# Side-chain swaps in an antibody Fv directed at a Microviridae nonstructural protein

The surface covered by this antibody Fv consisted mainly of β-strands, bordered by loops and helices, on a nonstructural protein from an unclassified member of the Microviridae. All structures and outcomes described here were computed, so they are plausible predictions that have not been verified by measurement.

Target sequence: MRVQLFSVFDTKSRIYLAPFVARSQVDATRQIASSFRDPQMKDTPVGQNPEDFELFLVGSFDDESGDMSVCKPTFVANLGNLRDDSRGSTVSS

Starting Fv: VH: EVQLVESGGGLVKPGGSLKLSCAASGFTVSDNLMSWVRQSPEKRLEWVATIFDDGVDTYYPDSVKGRFTISRDNAKNTLYLQMSSLRSDDTAIYYCTRTEGRINAMDYWGQGTILTVSS VL: DIVVTQSPKFMSTSAGDRVSITCKARQDTYTYVNWYQQKPGQSPKLLIYRNNKRLTGVPDRFTGSGSGTDFTLTISSVQSEDVADYFCQQMLVDYTTFGAGTKLELK

This is the structural model for those sequences.
């Protein structure tokens, strides 16, 4: 099965965080969106200022052959748009 | 100066095949995402193929999957679209496009080449 | 499936007017839109990328806004050179789709 490699880019420090795998962009964005429900996320830079972080596709990987392809970072989403409260812009407090 | 010049369009009968070319200058094709987008006589835009800068990852919508193949020749700095099993609803202007990954938008388009599929 | 619905299909306006074109993306994808202009006889040209970022050289009367599923292209004061078709594009890494387009004309 070929999976995709994603990385979160910190626009302030200009550093890409450690990459992770997901089957698709939809799965990757769900994975990140669900992480905002983790109480420990509140104390991280991502949890405090998610708009400063961007999700990129950086490659793919075949888990049967071990073949890895690397692409130039391709923009997927701003993490500020992946929090539950950002999706319903009228949600108060 | 970035330029994209498509060629190879023409008149083809249903069931036929044709290969389009896109000569690129002012940038390196293998450093970018490259795509084909077609525009119907009704002016509808439809994406039909993308090849990633890695030259391995390719994607197609269901409407053309199995019939169209995107490829490139890095030495010639040229993008291709091989089309087979052509149907009348493949009639369109075919544009070659470049996408710079960080903006992830088609920032350069060629002038297009016309494919007509008609009996 | 990924679908974007663009409205209106046709707009006739006067020079100097403020106009808005909307693009509604199918929910669930956490995606963004790009906006393109196509003048008669020309190929499409990128105006706005990633919802609200103007490409260099695009006049500041063009503004992109919105998030989630509702996106808007606004022209704050329409000029004669803005007569064109406008398209939104919803972008995924492995799939993309365009709105049906909006034709803008001057009265």
């Amino acid at each position: 099965m070929r999976v995709q490699l994603f990385s979160v880019f910190d626009t302030k420090s200009r550093i890409y965080l450690a990459p992770f795998v997901a089957r698709s962009q939809v799965d990757a964005t769900r994975q990140i969106a669900s992480s905002f429900r983790d109480p420990q996320m509140k104390d991280t830079p991502v949890g405090q200022n998610p708009e400063d972080f961007e999700l990129f596709l950086v490659g793919s990987f075949d888990d049967e052959s071990g073949d890895m392809s690397v692409c130039k970072p391709t923009f997927v989403a701003n993490l500020g748009n992946l929090r539950d409260d950002s999706r319903g812009s009228t949600v108060s407090s | 100066e970035v330029q994209l010049v498509e060629s190879g369009g023409g008149l083809v009968k249903p069931g036929g095949s044709l290969k389009l070319s896109c000569a690129a200058s002012g940038f390196t094709v293998s450093d970018n995402l490259m795509s084909w987008v077609r525009q119907s006589p009704e002016k509808r835009l439809e994406w039909v193929a993308t090849i990633f800068d890695d030259g391995v990852d390719t994607y197609y919508p269901d409407s053309v999957k199995g019939r169209f193949t995107i490829s490139r020749d890095n030495a010639k700095n040229t993008l291709y679209l091989q089309m087979s099993s052509l149907r009348s609803d493949d009639t369109a202007i075919y544009y070659c496009t470049r996408t710079e990954g960080r903006i992830n938008a088609m920032d350069y388009w060629g002038q297009g080449t016309i494919l007509t599929v008609s009996s | 499936d990924i679908v974007v619905t663009q409205s209106p299909k046709f707009m006739s306006t006067s020079a100097g007017d403020r106009v808005s074109i909307t693009c509604k993306a199918r929910q669930d994808t956490y995606t963004y839109v790009n906006w393109y202009q196509q003048k008669p006889g020309q190929s499409p040209k990128l105006l706005i990328y990633r919802n609200n970022k103007r490409l260099t050289g695009v006049p500041d009367r063009f503004t992109g806004s919105g998030s989630g599923t509702d996106f808007t292209l606004t022209i704050s004061s329409v000029q004669s050179e803005d007569v064109a078709d406008y398209f939104c594009q919803q972008m995924l890494v492995d799939y993309t789709t365009f709105g049906a387009g909006t034709k803008l004309e001057l009265k």

Numbering is sequential along each chain. Binder residues carry the prefix VH or VL, and unprefixed residues belong to the target. At the start, VH CDR2 lay against Ser69, Cys71 and Lys72, VH CDR3 hydrogen-bonded to the backbone of Phe75, and VL reached Gln25, Glu54, Phe75 and Leu82. Each variant was made from, and compared with, the best design up to that point, termed the reference.

(1) With VH D57Q + VH R102Q in place, the target was predicted to be engaged better than by the starting Fv. VH Asp57 had formed a salt bridge with Arg2 and a hydrogen bond to Ser60, whereas glutamine simply rested against Ser60. VH Gln102 exchanged the arginine's hydrogen bond to Tyr16 for packing against Phe56, and VH Val56 gained contact with Arg2 and Ser69. Neither swap could be credited separately, and both were carried forward.

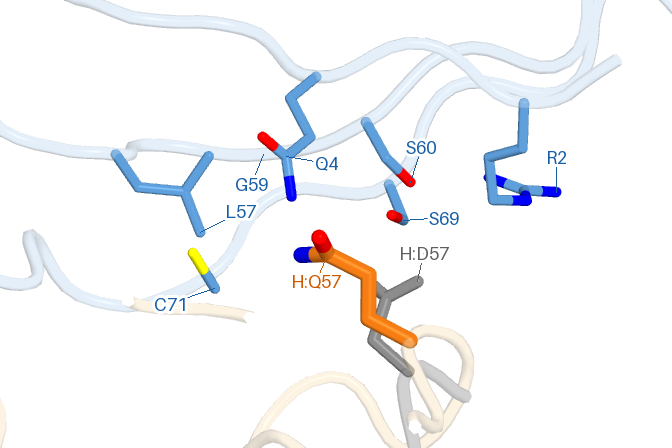
VH D57Q near Arg2, Gly59 and Ser60, with the old side chain in gray, the new one in orange and target residues in blue. Only one of the repeated predictions is pictured each time, with dashes for its possible hydrogen bonds; the text counts only contacts that most of the models share.

(2) After VH D54S, modelled binding of the target deteriorated. VH Asp54 had hydrogen-bonded to Ser69 and lain against both Ser69 and Cys71, while serine only grazed Ser69 and Val70. The shorter side chain probably lacked the reach to hold this strand, and the reference was kept.

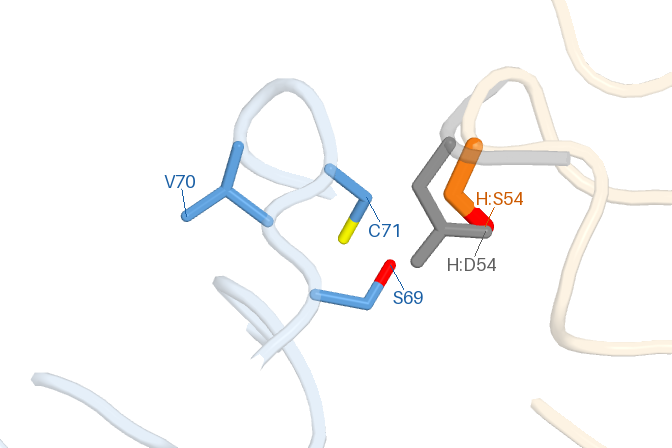
VH D54S beside Ser69, Val70 and Cys71.

(3) When VH D53E + VL Y30D was applied, predicted binding went down. Although it preserved the charge, the longer VH Glu53 lost the hydrogen bond to the Lys72 backbone and most of the packing against Cys71 and Lys72. VL Tyr30 had covered Thr29, Ala33 and Leu82, a largely nonpolar helical patch, of which aspartate reached only Leu82. Either loss could have been responsible.

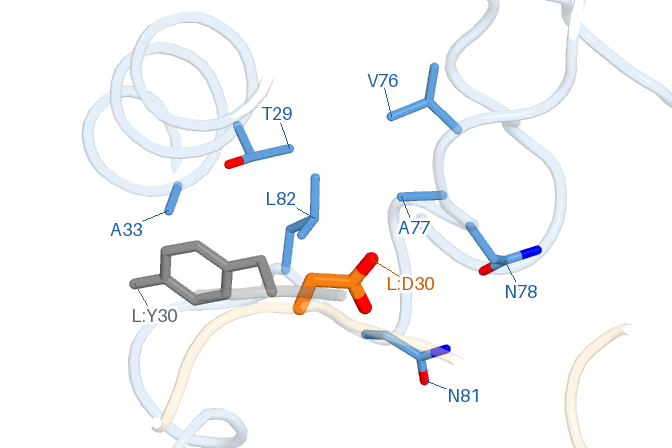
VL Y30D with Thr29, Ala33 and Leu82.

(4) The next variant, VH D54N + VL D28R, was computed to help binding. VH Asn54 lay along Ser69 and Val70, giving up the aspartate's Ser69 hydrogen bond and Cys71 contact. VL Asp28 had lacked a consistent partner, whereas arginine formed a salt bridge with Asp85. Nearby, VL Tyr32 gained contact with Ala77 and a hydrogen bond to the Asn78 backbone. Both swaps entered the reference, their individual shares unresolved.

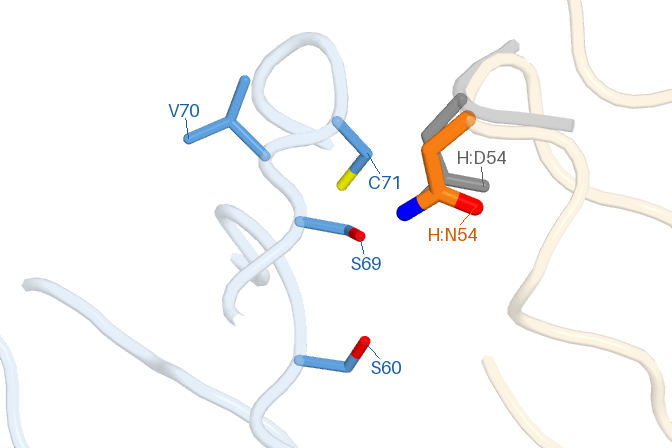
VH D54N alongside Ser69, Val70 and Cys71.

(5) Relative to the reference, VL R50Y weakened the predicted association. Tyrosine preserved the packing against Phe75 and added a hydrogen bond to Asn81, but the arginine's salt bridge with Glu54 disappeared, as did that between VH Asp31 and Lys72. The new neutral contacts apparently did not make up for the lost charge pairs, and VL Arg50 was retained.

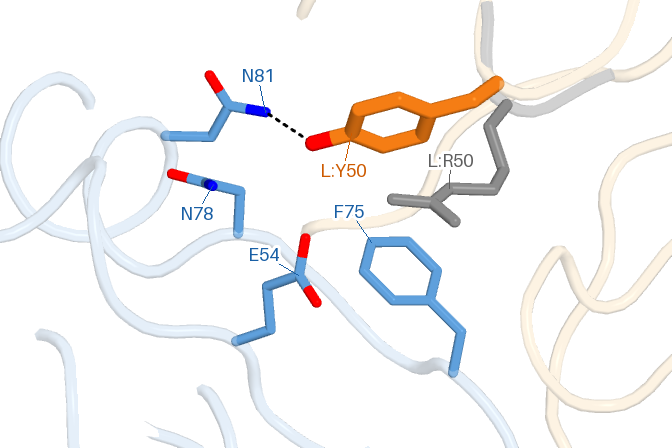
VL R50Y among Glu54, Phe75 and Asn81.

(6) With VH G101D in place, the target was engaged better in the model than by the reference. Aspartate kept the glycine's main-chain hydrogen bond with Phe75, while its side chain settled against Lys72 and Thr74 and took over the Lys72 salt bridge from VH Asp31. VH Gln102 left Phe56 and bonded to the Pro73 backbone, and VH Leu33 met Thr74. Combining packing and charge pairing at a position that had lacked a side chain probably explained the gain. This variant became the reference.

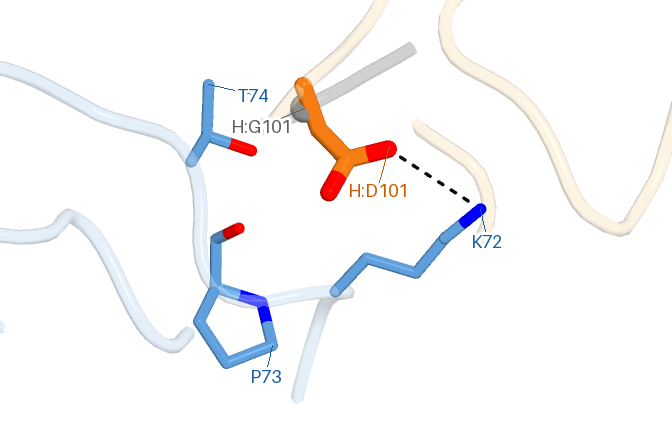
VH G101D next to Lys72, Pro73 and Thr74.

(7) After VH N54W + VL Y32V, predicted binding deteriorated sharply. In the reference, VH Asn54 hydrogen-bonded to the Val70 backbone; the bulky tryptophan lost this bond and lay against Cys71 and Lys72 instead. VL Tyr32 had contacted Phe75, Ala77 and Asn81 and bonded to the Asn78 backbone, but valine reached only Phe75. Each swap thus removed a link to the target's main chain.

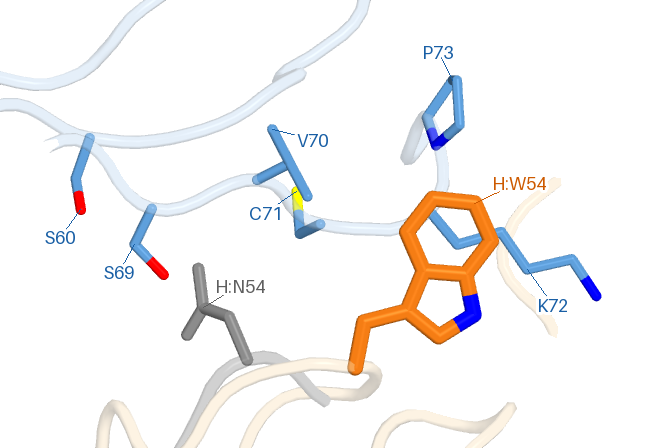
VH N54W beside the target segment from Ser69 to Pro73.

(8) When VL R28F + VL Y32R was applied, computed binding fell steeply. VL Arg28 by now only brushed Asn81, Arg83 and Asp84, and phenylalanine was similarly marginal at Asp85. VL Arg32 kept Phe75 and bonded to the Val76 backbone, but gave up the tyrosine's contacts with Ala77, Asn78 and Asn81. This suggested that losing the tyrosine was the greater cost, although neither swap was isolated.

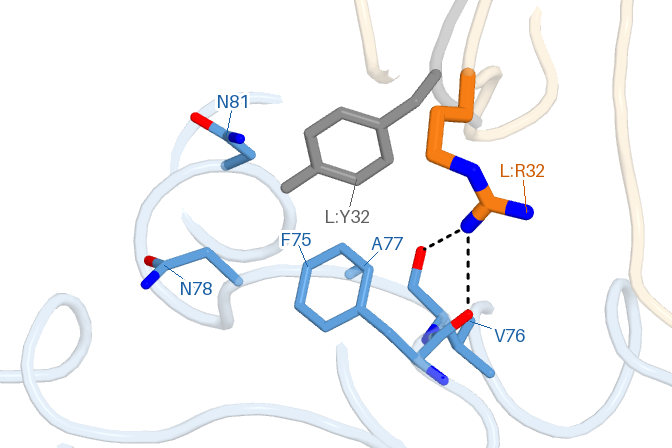
VL Y32R with Phe75, Val76, Ala77, Asn78 and Asn81.

(9) The pair VH N54S + VL Y30S was predicted to hurt binding severely. VH Ser54 again scarcely reached Ser69 and Val70, and it lacked the asparagine's backbone bond. VL Ser30 made no lasting contact where tyrosine had covered the helical patch and hydrogen-bonded to Asp84. Serine appeared too short for either site.

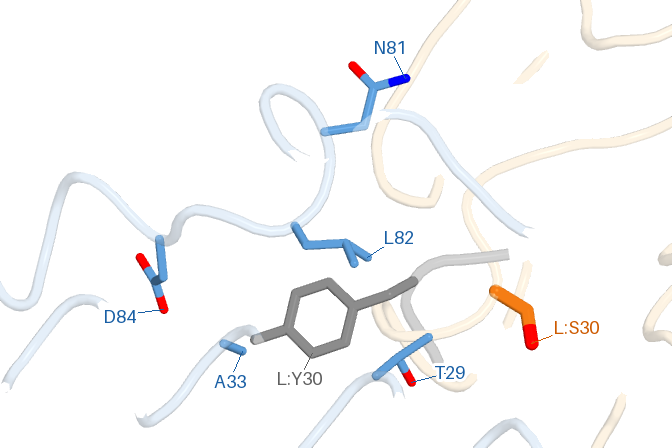
VL Y30S near Thr29, Ala33, Leu82 and Asp84.

(10) Relative to the reference, VH N54L + VL R50Q greatly weakened the modelled association. VH Leu54 touched Val70 and Cys71 but had no side-chain amide to bond with the Val70 backbone. VL Gln50 stayed against Phe75 without the salt bridge to Glu54. As in variant 5, covering Phe75 seemed insufficient without the charge, though here the leucine may have shared in the loss.

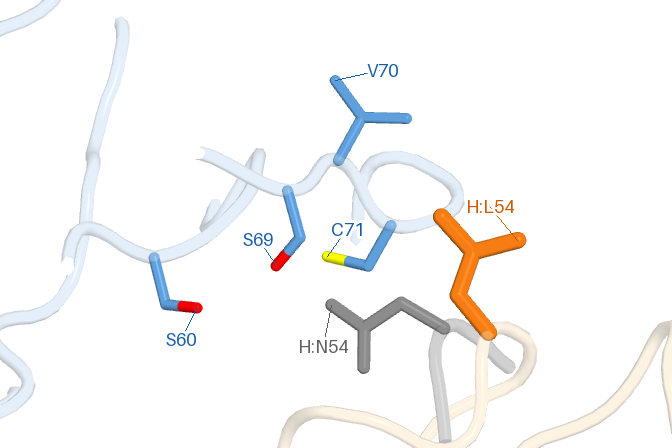
VH N54L with Ser60, Ser69, Val70 and Cys71.

(11) With VH D101S + VL D94Q in place, the target was predicted to be engaged far less well. VH Ser101 kept the Thr74 contact and Phe75 main-chain bond and added a bond to the Pro73 backbone, but lost Lys72. VL Gln94 still met Gln4 and the Gln25 backbone, yet lacked the aspartate's hydrogen bond to Gln4. The missing Lys72 salt bridge was a likely contributor, in line with variant 6.

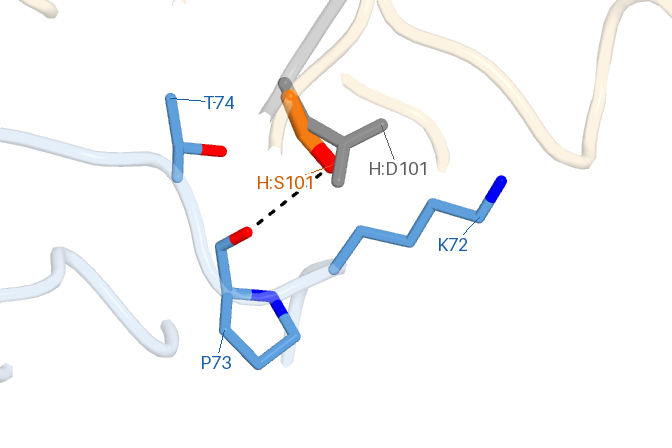
VH D101S beside Lys72, Pro73 and Thr74.

(12) After VL Y30W + VL V93Y, computed binding deteriorated markedly. VL Trp30 retained Ala33 and Leu82 but lost Thr29 and the Asp84 hydrogen bond. VL Tyr93 kept Gln25 and Leu57 and traded Thr74 for Phe6 and Val76. VH contacts with Gly59, Val70 and Thr74 were also lost, suggesting that the larger rings disturbed the seating of the Fv.

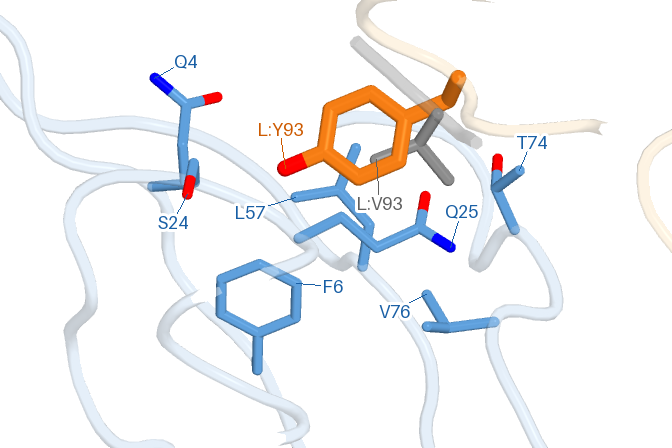
VL V93Y among Phe6, Gln25, Leu57, Thr74 and Val76.

(13) When VH Q102L + VL Y32Q was applied, expected binding dropped far below that of the reference. VH Leu102 lost the glutamine's bond to the Pro73 backbone and only skimmed Phe56, Pro73 and Phe75. VL Gln32 held Phe75 alone. Like valine and arginine before it, it did not reproduce the tyrosine's broad packing or its bond to Asn78.

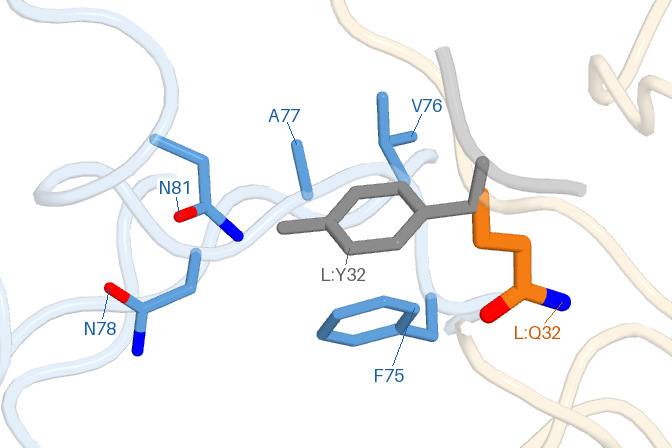
VL Y32Q near Phe75, Ala77, Asn78 and Asn81.

(14) The combination VH D31E + VH D53Q was predicted to impair binding greatly. VH Glu31 lost the hydrogen bond that the aspartate's main chain had made to Lys72. VH Gln53 still touched Lys72 but lost both the bond to its backbone and the Cys71 contact. Together with variant 3, this hinted that longer side chains fitted poorly around the lysine.

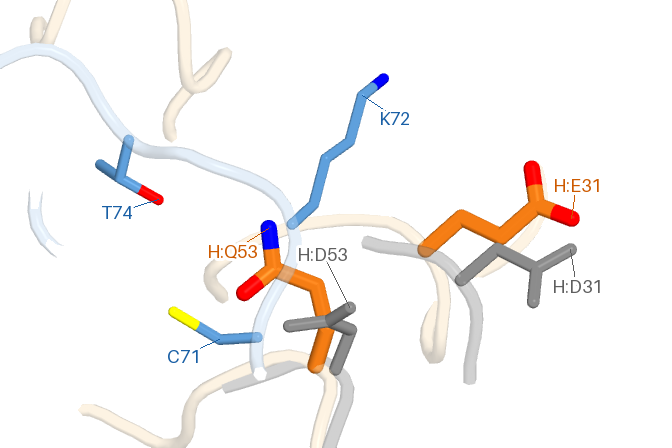
VH D31E + VH D53Q with Cys71, Lys72 and Thr74.

(15) Relative to the reference, VL V93R + VL D94L weakened the predicted association by a wide margin, and the Fv shifted on the target. VL Arg93 left the valine's site at Gln25, Leu57 and Thr74 for polar contacts with the Val76 backbone, Asn81 and Asp85. VL Leu94 lost the aspartate's hydrogen bonds and lay against Gln25, Leu57 and Val76. The shift also broke the backbone bonds of VH Asn54 with Val70 and VH Asp101 with Phe75, losses that probably outweighed the new contacts.

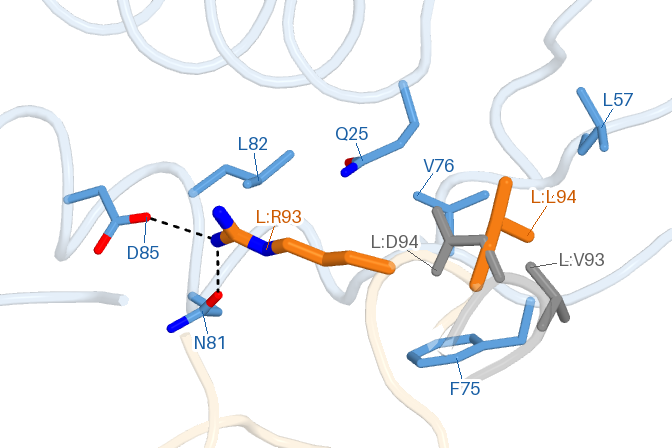
VL V93R + VL D94L near Gln25, Leu57, Val76 and Asp85, with the previous binder superimposed on the new pose.

The best design overall was variant 6, which carried VH D54N + D57Q + G101D + R102Q together with VL D28R. It was predicted to bind far better than the starting Fv, and its interface was modelled with confidence.

Final Fv: VH: EVQLVESGGGLVKPGGSLKLSCAASGFTVSDNLMSWVRQSPEKRLEWVATIFDNGVQTYYPDSVKGRFTISRDNAKNTLYLQMSSLRSDDTAIYYCTRTEDQINAMDYWGQGTILTVSS VL: DIVVTQSPKFMSTSAGDRVSITCKARQRTYTYVNWYQQKPGQSPKLLIYRNNKRLTGVPDRFTGSGSGTDFTLTISSVQSEDVADYFCQQMLVDYTTFGAGTKLELK

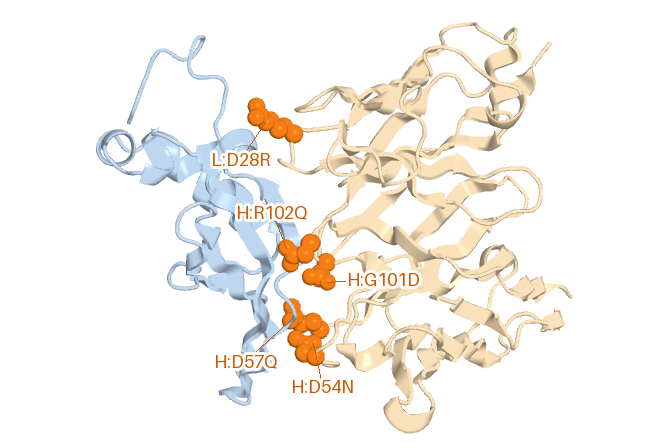
The final complex, with the target in pale blue, the binder in pale orange and side chains that differ from the start as orange spheres.

The predictions favored a binder that follows the target's backbone from Val70 to Asn78 with hydrogen bonds and pairs with the flanking charges. The clearest evidence, from single swaps, supported aspartate at VH 101 opposite Lys72, arginine at VL 50 opposite Glu54, and more reach than serine offers at VH 54, where the best design had asparagine.

Paired swaps pointed less certainly to short aspartates at VH 31, VH 53 and VL 94, glutamines at VH 57 and VH 102, and a compact valine at VL 93. They also favored tyrosines at VL 30, over the helical patch, and VL 32, over Phe75 and Ala77, while the role of VL Arg28 remained unclear. The predictions argued against removing either charge pair, replacing these tyrosines, or adding length or bulk where a small side chain already fitted, even when new contacts appeared.